# Refining a nanobody against a Labrys DUF3253 protein

The starting design was a 122-residue nanobody set against loops, helix residues and a strand of a DUF3253 domain-containing protein from Labrys.

Target: MVDKDILEQTALRLITALPVGKTLAPADIAQEIAGKASDQWGPLMQPLRRVAVRLAKEGRLVIYRKGQPADPDDFKGVYRLGPVRMD

Starting nanobody: EVQLQASGGGFVQPGGSLRLSCAASGSISRFYAMGWFRQAPGKEREFVSAIRTDDGSKSYYADSVKGRFTISRDNSKNTVYLQMNSLRAEDTATYYCAPPYGSIRSTKSPYWGQGTQVTVSS

Here is the predicted structure of the unmutated complex.
Amino acid sequence: MVDKDILEQTALRLITALPVGKTLAPADIAQEIAGKASDQWGPLMQPLRRVAVRLAKEGRLVIYRKGQPADPDDFKGVYRLGPVRMD
Amino acid sequence: EVQLQASGGGFVQPGGSLRLSCAASGSISRFYAMGWFRQAPGKEREFVSAIRTDDGSKSYYADSVKGRFTISRDNSKNTVYLQMNSLRAEDTATYYCAPPYGSIRSTKSPYWGQGTQVTVSS
Repeated sequence: MVDKDILEQTALRLITALPVGKTLAPADIAQEIAGKASDQWGPLMQPLRRVAVRLAKEGRLVIYRKGQPADPDDFKGVYRLGPVRMD
Repeated sequence: EVQLQASGGGFVQPGGSLRLSCAASGSISRFYAMGWFRQAPGKEREFVSAIRTDDGSKSYYADSVKGRFTISRDNSKNTVYLQMNSLRAEDTATYYCAPPYGSIRSTKSPYWGQGTQVTVSS
């Protein structure tokens, strides 16, 4: 089982490395940790979502849906992660 | 989890000045930016100012406060300041500091603490 600290550290590291204006798919974070085989990274997706929600509530990242910030307490479906938009 | 405390409010006459402080219990660079917001009774919360708190340095202001308010930061003290000059009655509000959520000028935040009251009256 992957530790919540590894999920957090990987998410924040990859977000920091993003080009300006880009966002990150949660699957990219899971694959960074577990490799590209879906039976290896797939199980990380639910715990990663919980980590992403916690980080958003701590002000450390933004959850995006269809290019717009989403409420960390009330979103469904495909999402992406990124920093606060500066302009 | 970092705690945020706004302080420095008070009563002033029109044309007066106040300096607000937003002290954090930990590093403010983790938020990318810190914002000041205000809310008068019966009105919606509005954006006042924001400053980058990472390695970048840029400040943002609502049109209504440009030229009168100056935001600054001291990352070594984990503190953000709002210098408010030439205060007017319409600046009367409770002032909050919080990291903005989504975009730099957003009035949404993952958390709001108690604010500090600014009252501008004769």

All structures and binding outcomes here were computed, and none was measured experimentally. Numbering is sequential along each chain and follows no antibody scheme.

The nanobody's CDR1 lay against target G59, R60 and P83. In CDR3, Y101 rested on target V62 and P72, while G102 and I104 formed backbone hydrogen bonds with target R85. Each variant was built from and compared with the template, the best design so far, and its replacements were kept only if it came out ahead.

## 1. R30I

R30I was predicted to improve binding. Arginine in this CDR1 position had pressed a positive charge against target R60. Isoleucine kept the packing, probably without the repulsion, and entered the template.

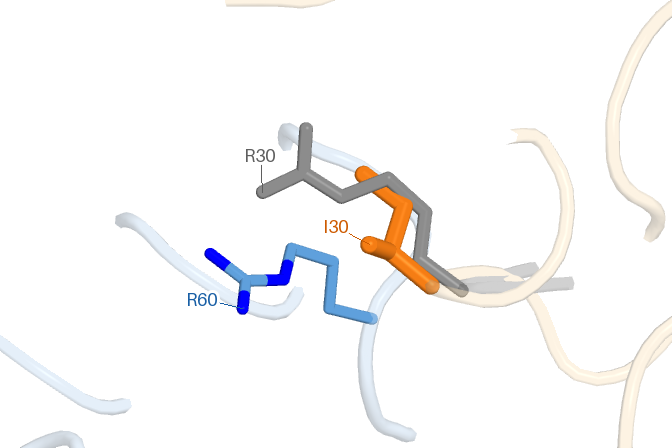
R30I beside target R60, with the old side chain gray, the new one orange and target residues blue. The close-ups each come from a single predicted structure, whose polar contacts are dashed; the discussion ignores those that don't recur across predictions.

## 2. I30E, Y101F and P110W

Together, I30E, Y101F and P110W brought a large predicted loss. The old residues had touched target R60, the patch around V62, and K57, respectively. The variant could not be placed reliably, so its contacts offered no explanation.

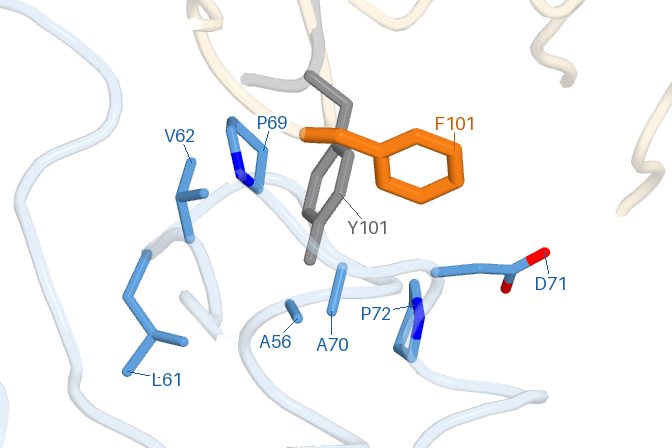
Y101F with target A56, V62, A70 and P72.

## 3. Y32F and I104V

The pair Y32F and I104V came out ahead in the prediction. F32 gave up tyrosine's contacts with target R60 but stayed on nonpolar P83 and V84. V104 preserved the backbone bond to target R85 and the packing against M86. Both were kept, though neither could be credited alone.

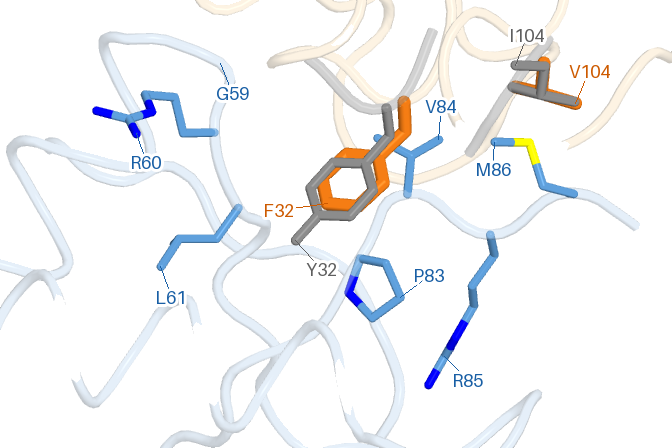
Y32F and I104V near target R60 and P83 through M86.

## 4. I30R and Y101W

Combining I30R with Y101W was predicted to impair binding severely. R30 formed a salt bridge with target E58 instead of lying on R60. The bulkier W101 settled against target A70, D71 and P72, losing tyrosine's hydrogen bonds to the I63 and A70 backbone. Either replacement could have been costly.

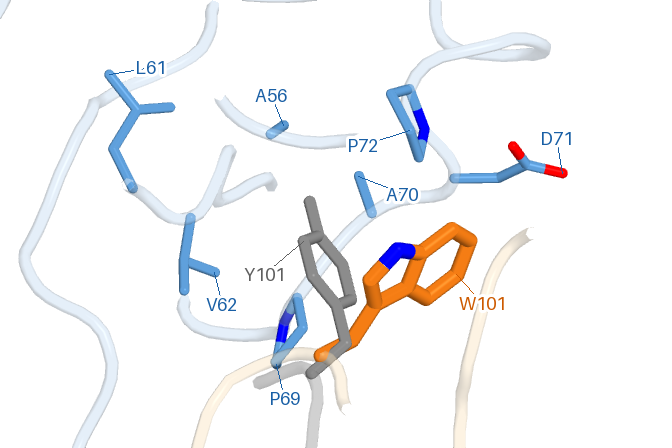
Y101W among target A56, V62 and P69 through P72.

## 5. I30R, Y101W and P110K

I30R, Y101W and P110K together were predicted to be about neutral, so the template stayed. The pose shifted, and K110 formed salt bridges with target D71 and D73. Only P110K distinguished this variant from the previous one, suggesting that its charge pairing offset the other replacements.

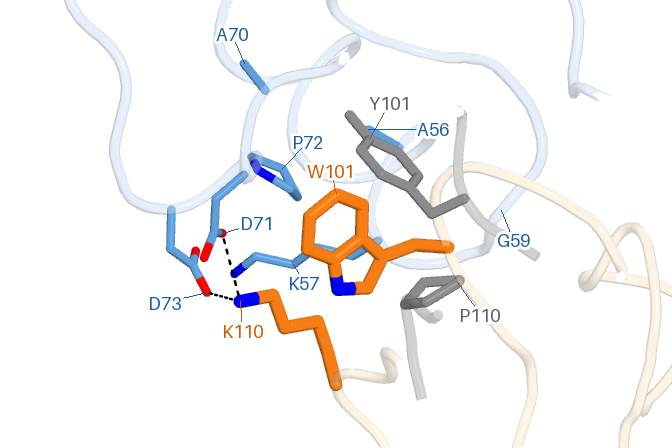
Y101W and P110K near target K57 and A70 through D73.

## 6. Y101S

Y101S was predicted to be very harmful. Tyrosine had packed against target A56, V62 and P72 while hydrogen bonding to the backbone of I63 and A70. Serine, apparently too short to reach, made no lasting contact.

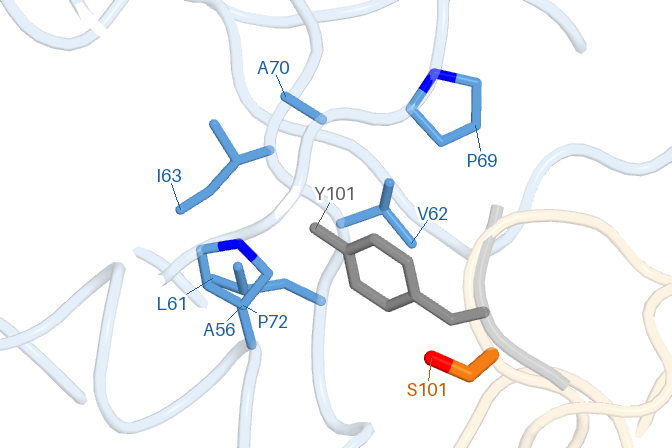
Y101S with target A56, V62, I63, A70 and P72.

## 7. S103G

S103G came out behind in the prediction. Both residues only grazed target V84 and R85, but binder F31 and F32 left target G59 and P83 for E58 and M86. Glycine may have loosened CDR3, although the local contacts did not explain the loss.

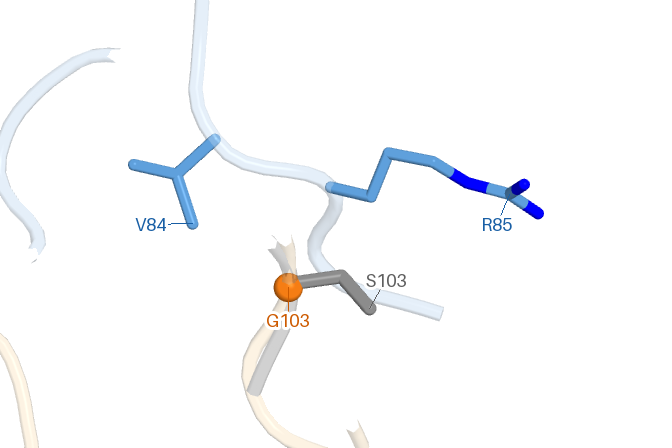
S103G near target V84 and R85, with the old binder laid onto the new pose.

## 8. F31Y and F32L

A large predicted loss followed F31Y and F32L. Y31 still lay on target G59, and L32 on target P83 and V84. Leucine may have fitted less well than a flat ring, but the contacts revealed no clear cause.

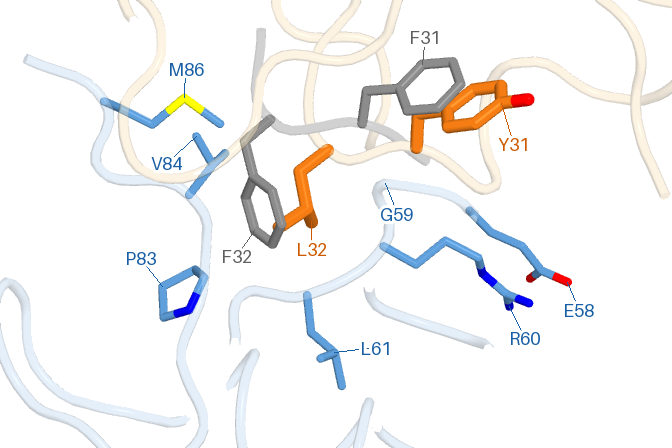
F31Y and F32L near target G59, P83 and V84.

## 9. P110K

P110K alone was predicted to boost binding. Proline had rested against target K57 and G59. Lysine reached across target P72 to form salt bridges with D71 and D73, an acidic pair that plausibly suited its long, positive side chain. K110 joined the template.

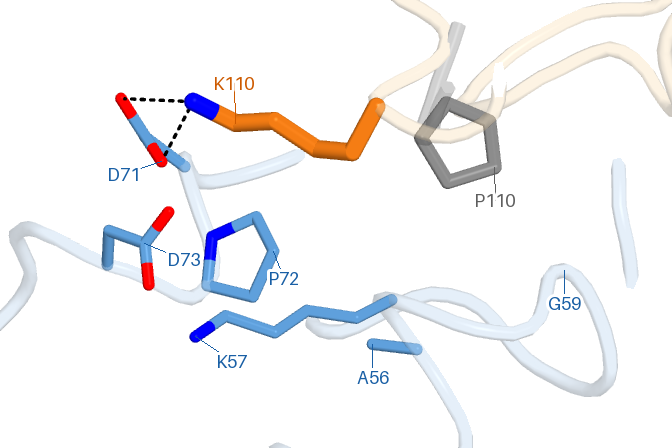
P110K with target K57, G59, D71, P72 and D73.

## 10. I30R

Restoring arginine through I30R was predicted to diminish binding sharply. The residue again abandoned target R60 for E58, while binder F31 lost target G59 and R60. The new salt bridge apparently could not repay the disturbance to CDR1.

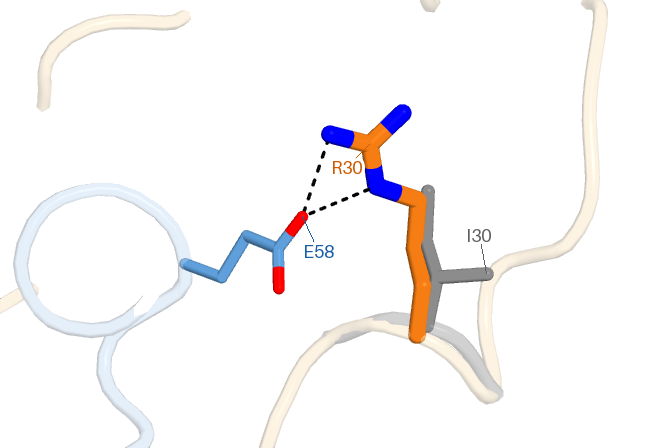
I30R beside target E58, with the old binder laid onto the new pose.

## 11. F32I and Y101F

With F32I and Y101F, the variant fell far behind in the prediction. Residue 32 moved from target P83 and V84 to R60 and M86. F101 lost tyrosine's hydrogen bonds and lay along target P69 through P72. With both sites altered, the cost could not be apportioned.

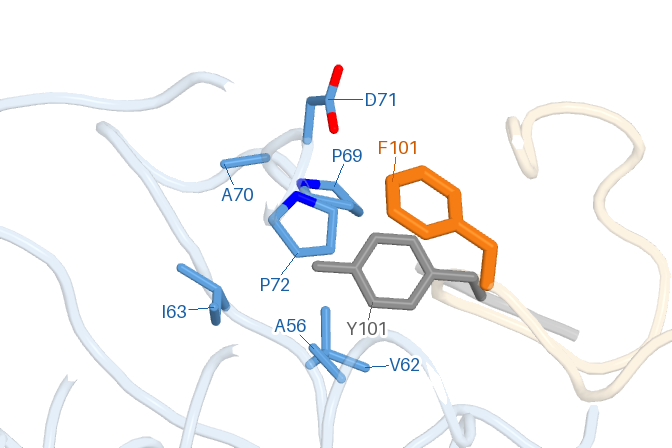
Y101F near target V62, I63 and P69 through P72.

## 12. Y101F

Y101F by itself produced a large predicted loss. Removing just the hydroxyl eliminated the bonds to the target backbone at I63 and A70, and the ring kept P72 but lost A56 and V62. The hydroxyl therefore seemed to hold the ring in place.

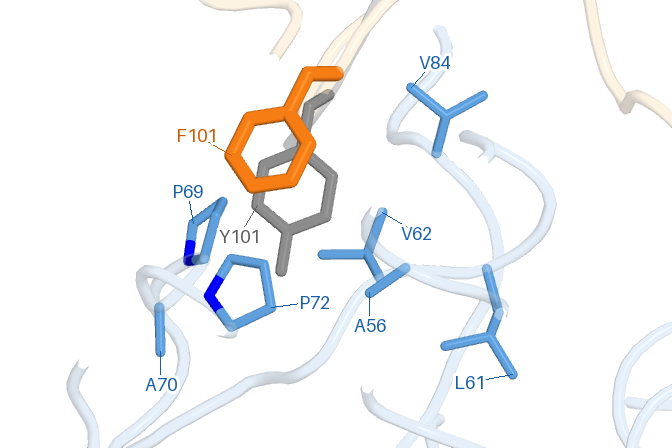
Y101F among target A56, V62, A70 and P72.

## 13. R52Q, G102S and S103T

R52Q, G102S and S103T were jointly predicted to be very harmful. Q52 still touched target M86, and T103 remained peripheral. S102 kept the backbone bond to target R85 and added contact with P69. A side chain there may have crowded the loop, but the contacts left the cause uncertain.

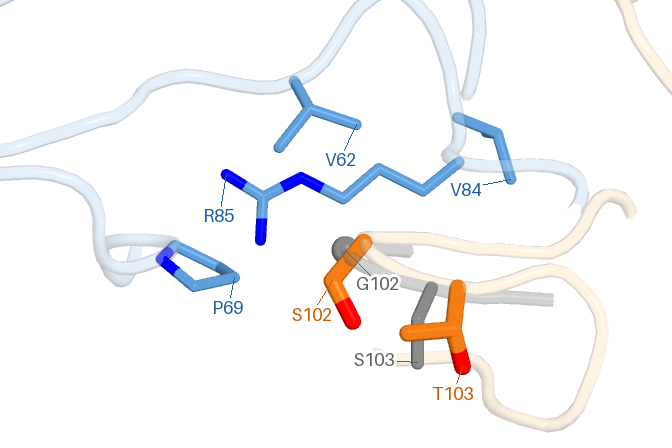
G102S and S103T near target V62, P69, V84 and R85.

## 14. S57G

S57G in CDR2 was predicted to impair binding. Neither residue made consistent contact with the target, yet CDR1 lost packing against target G59 and R60. The effect was presumably indirect, perhaps through added flexibility.

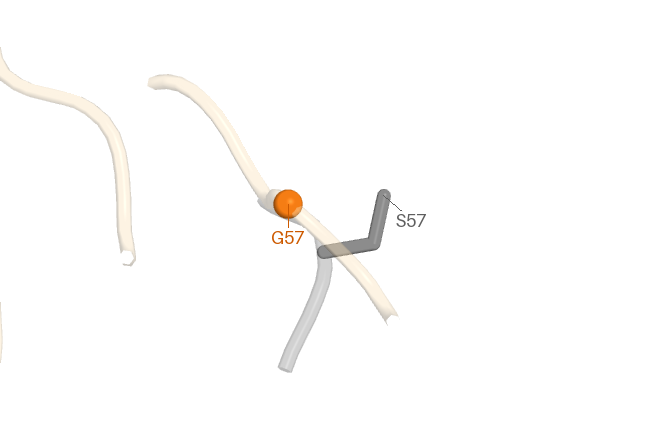
S57G, with the old binder laid onto the new pose and no target residue near enough to draw.

## 15. F32H, Y101I and V104H

The combination of F32H, Y101I and V104H came out far behind in the prediction. It altered side chains that had packed around target P83, V62 and M86, respectively. No dependable pose emerged to show which change mattered.

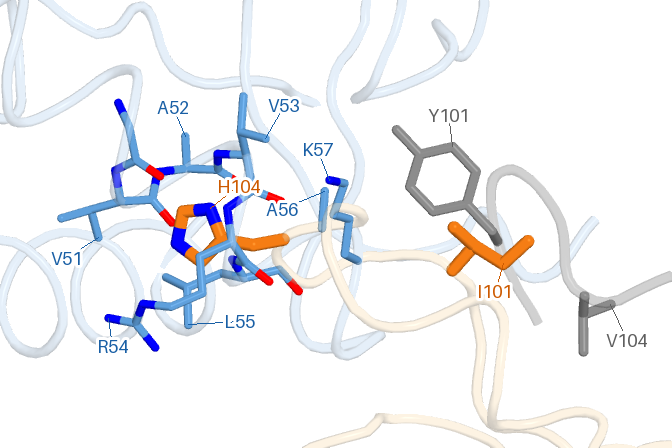
Y101I and V104H with target R50 through K57, the variant laid onto the earlier design's pose.

## 16. F31W, K58R and S103E

F31W, K58R and S103E gave a predicted gain. W31 retained packing against target G59 and R60 and added a hydrogen bond to the E58 backbone, which an indole NH can donate and a phenyl ring cannot. E103 packed against target R85, which serine had only brushed, possibly helped by opposite charge. Binder residue 58, previously without stable contact, now skimmed target M86 and D87. All entered the template, their separate contributions unresolved.

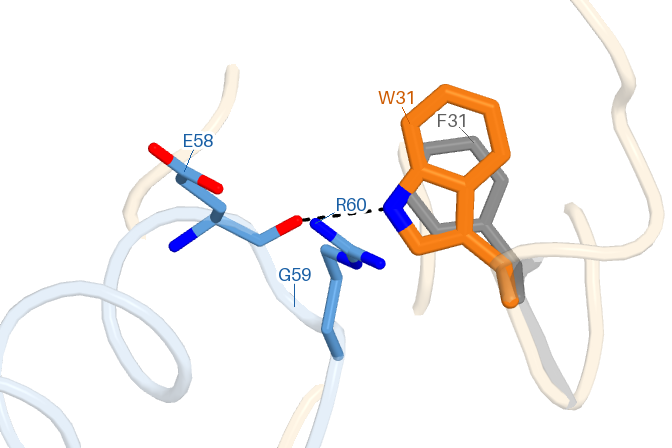
F31W beside target E58, G59 and R60.

## 17. W31T and Y111D

W31T with Y111D was predicted to diminish binding greatly. T31 lost tryptophan's hydrogen bond and scarcely reached target G59, while D111 gave up tyrosine's packing against target E58. Lost aromatic surface at either position was a likely cause.

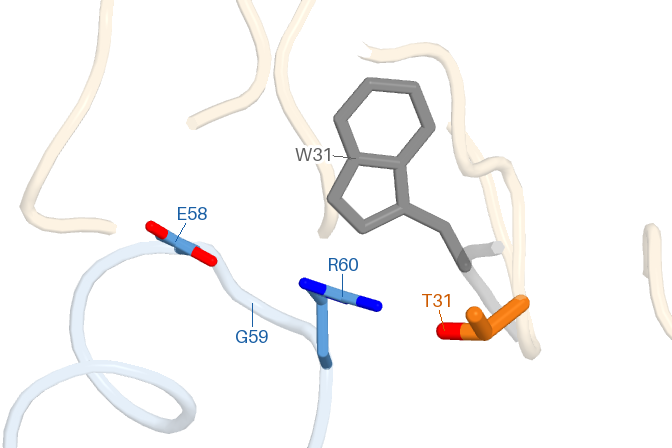
W31T beside target E58, G59 and R60.

## 18. I30D

I30D led to a predicted loss. Although opposite in charge to target R60, aspartate hardly touched it. Isoleucine's nonpolar packing seemed more useful here than a charge of either sign.

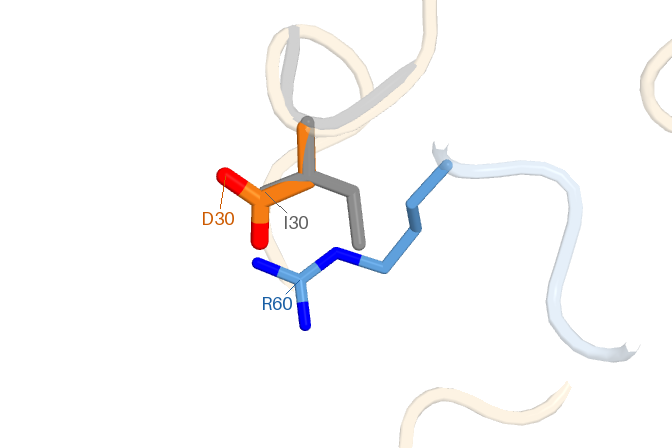
I30D beside target R60.

## The final design and what the target favors

Variant 16 was the best overall, carrying R30I, F31W, Y32F, K58R, S103E, I104V and P110K. It came out far ahead of the start in the prediction, with a confidently modelled interface.

Final nanobody: EVQLQASGGGFVQPGGSLRLSCAASGSISIWFAMGWFRQAPGKEREFVSAIRTDDGSRSYYADSVKGRFTISRDNSKNTVYLQMNSLRAEDTATYYCAPPYGEVRSTKSKYWGQGTQVTVSS

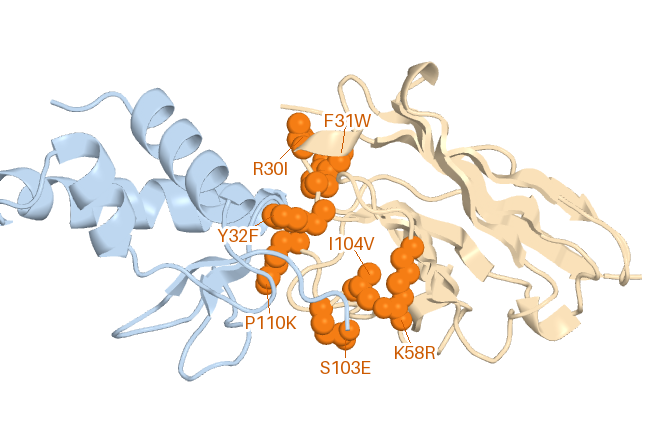
The final complex, with the target pale blue, the binder pale orange and side chains differing from the start as orange spheres.

In CDR3, the predictions favored tyrosine at 101, its ring on target A56, V62 and P72 and its hydroxyl bonded to the backbone at I63 and A70. They also favored lysine at 110, facing target D71 and D73. Binder G102 and V104 supplied backbone bonds to target R85, with E103 packed alongside.

In CDR1, the preferred arrangement was nonpolar isoleucine at 30 against target R60, tryptophan at 31 over target G59 and R60, and phenylalanine at 32 on target P83 and V84. Support for the rings at binder 31, 32 and 111 came only from combined replacements.

The predictions argued against a charge at binder position 30, even one that made a salt bridge, and against glycine at 57 or 103, despite their scant contact. Most consistently, they disfavored giving up the ring or the hydroxyl of Y101.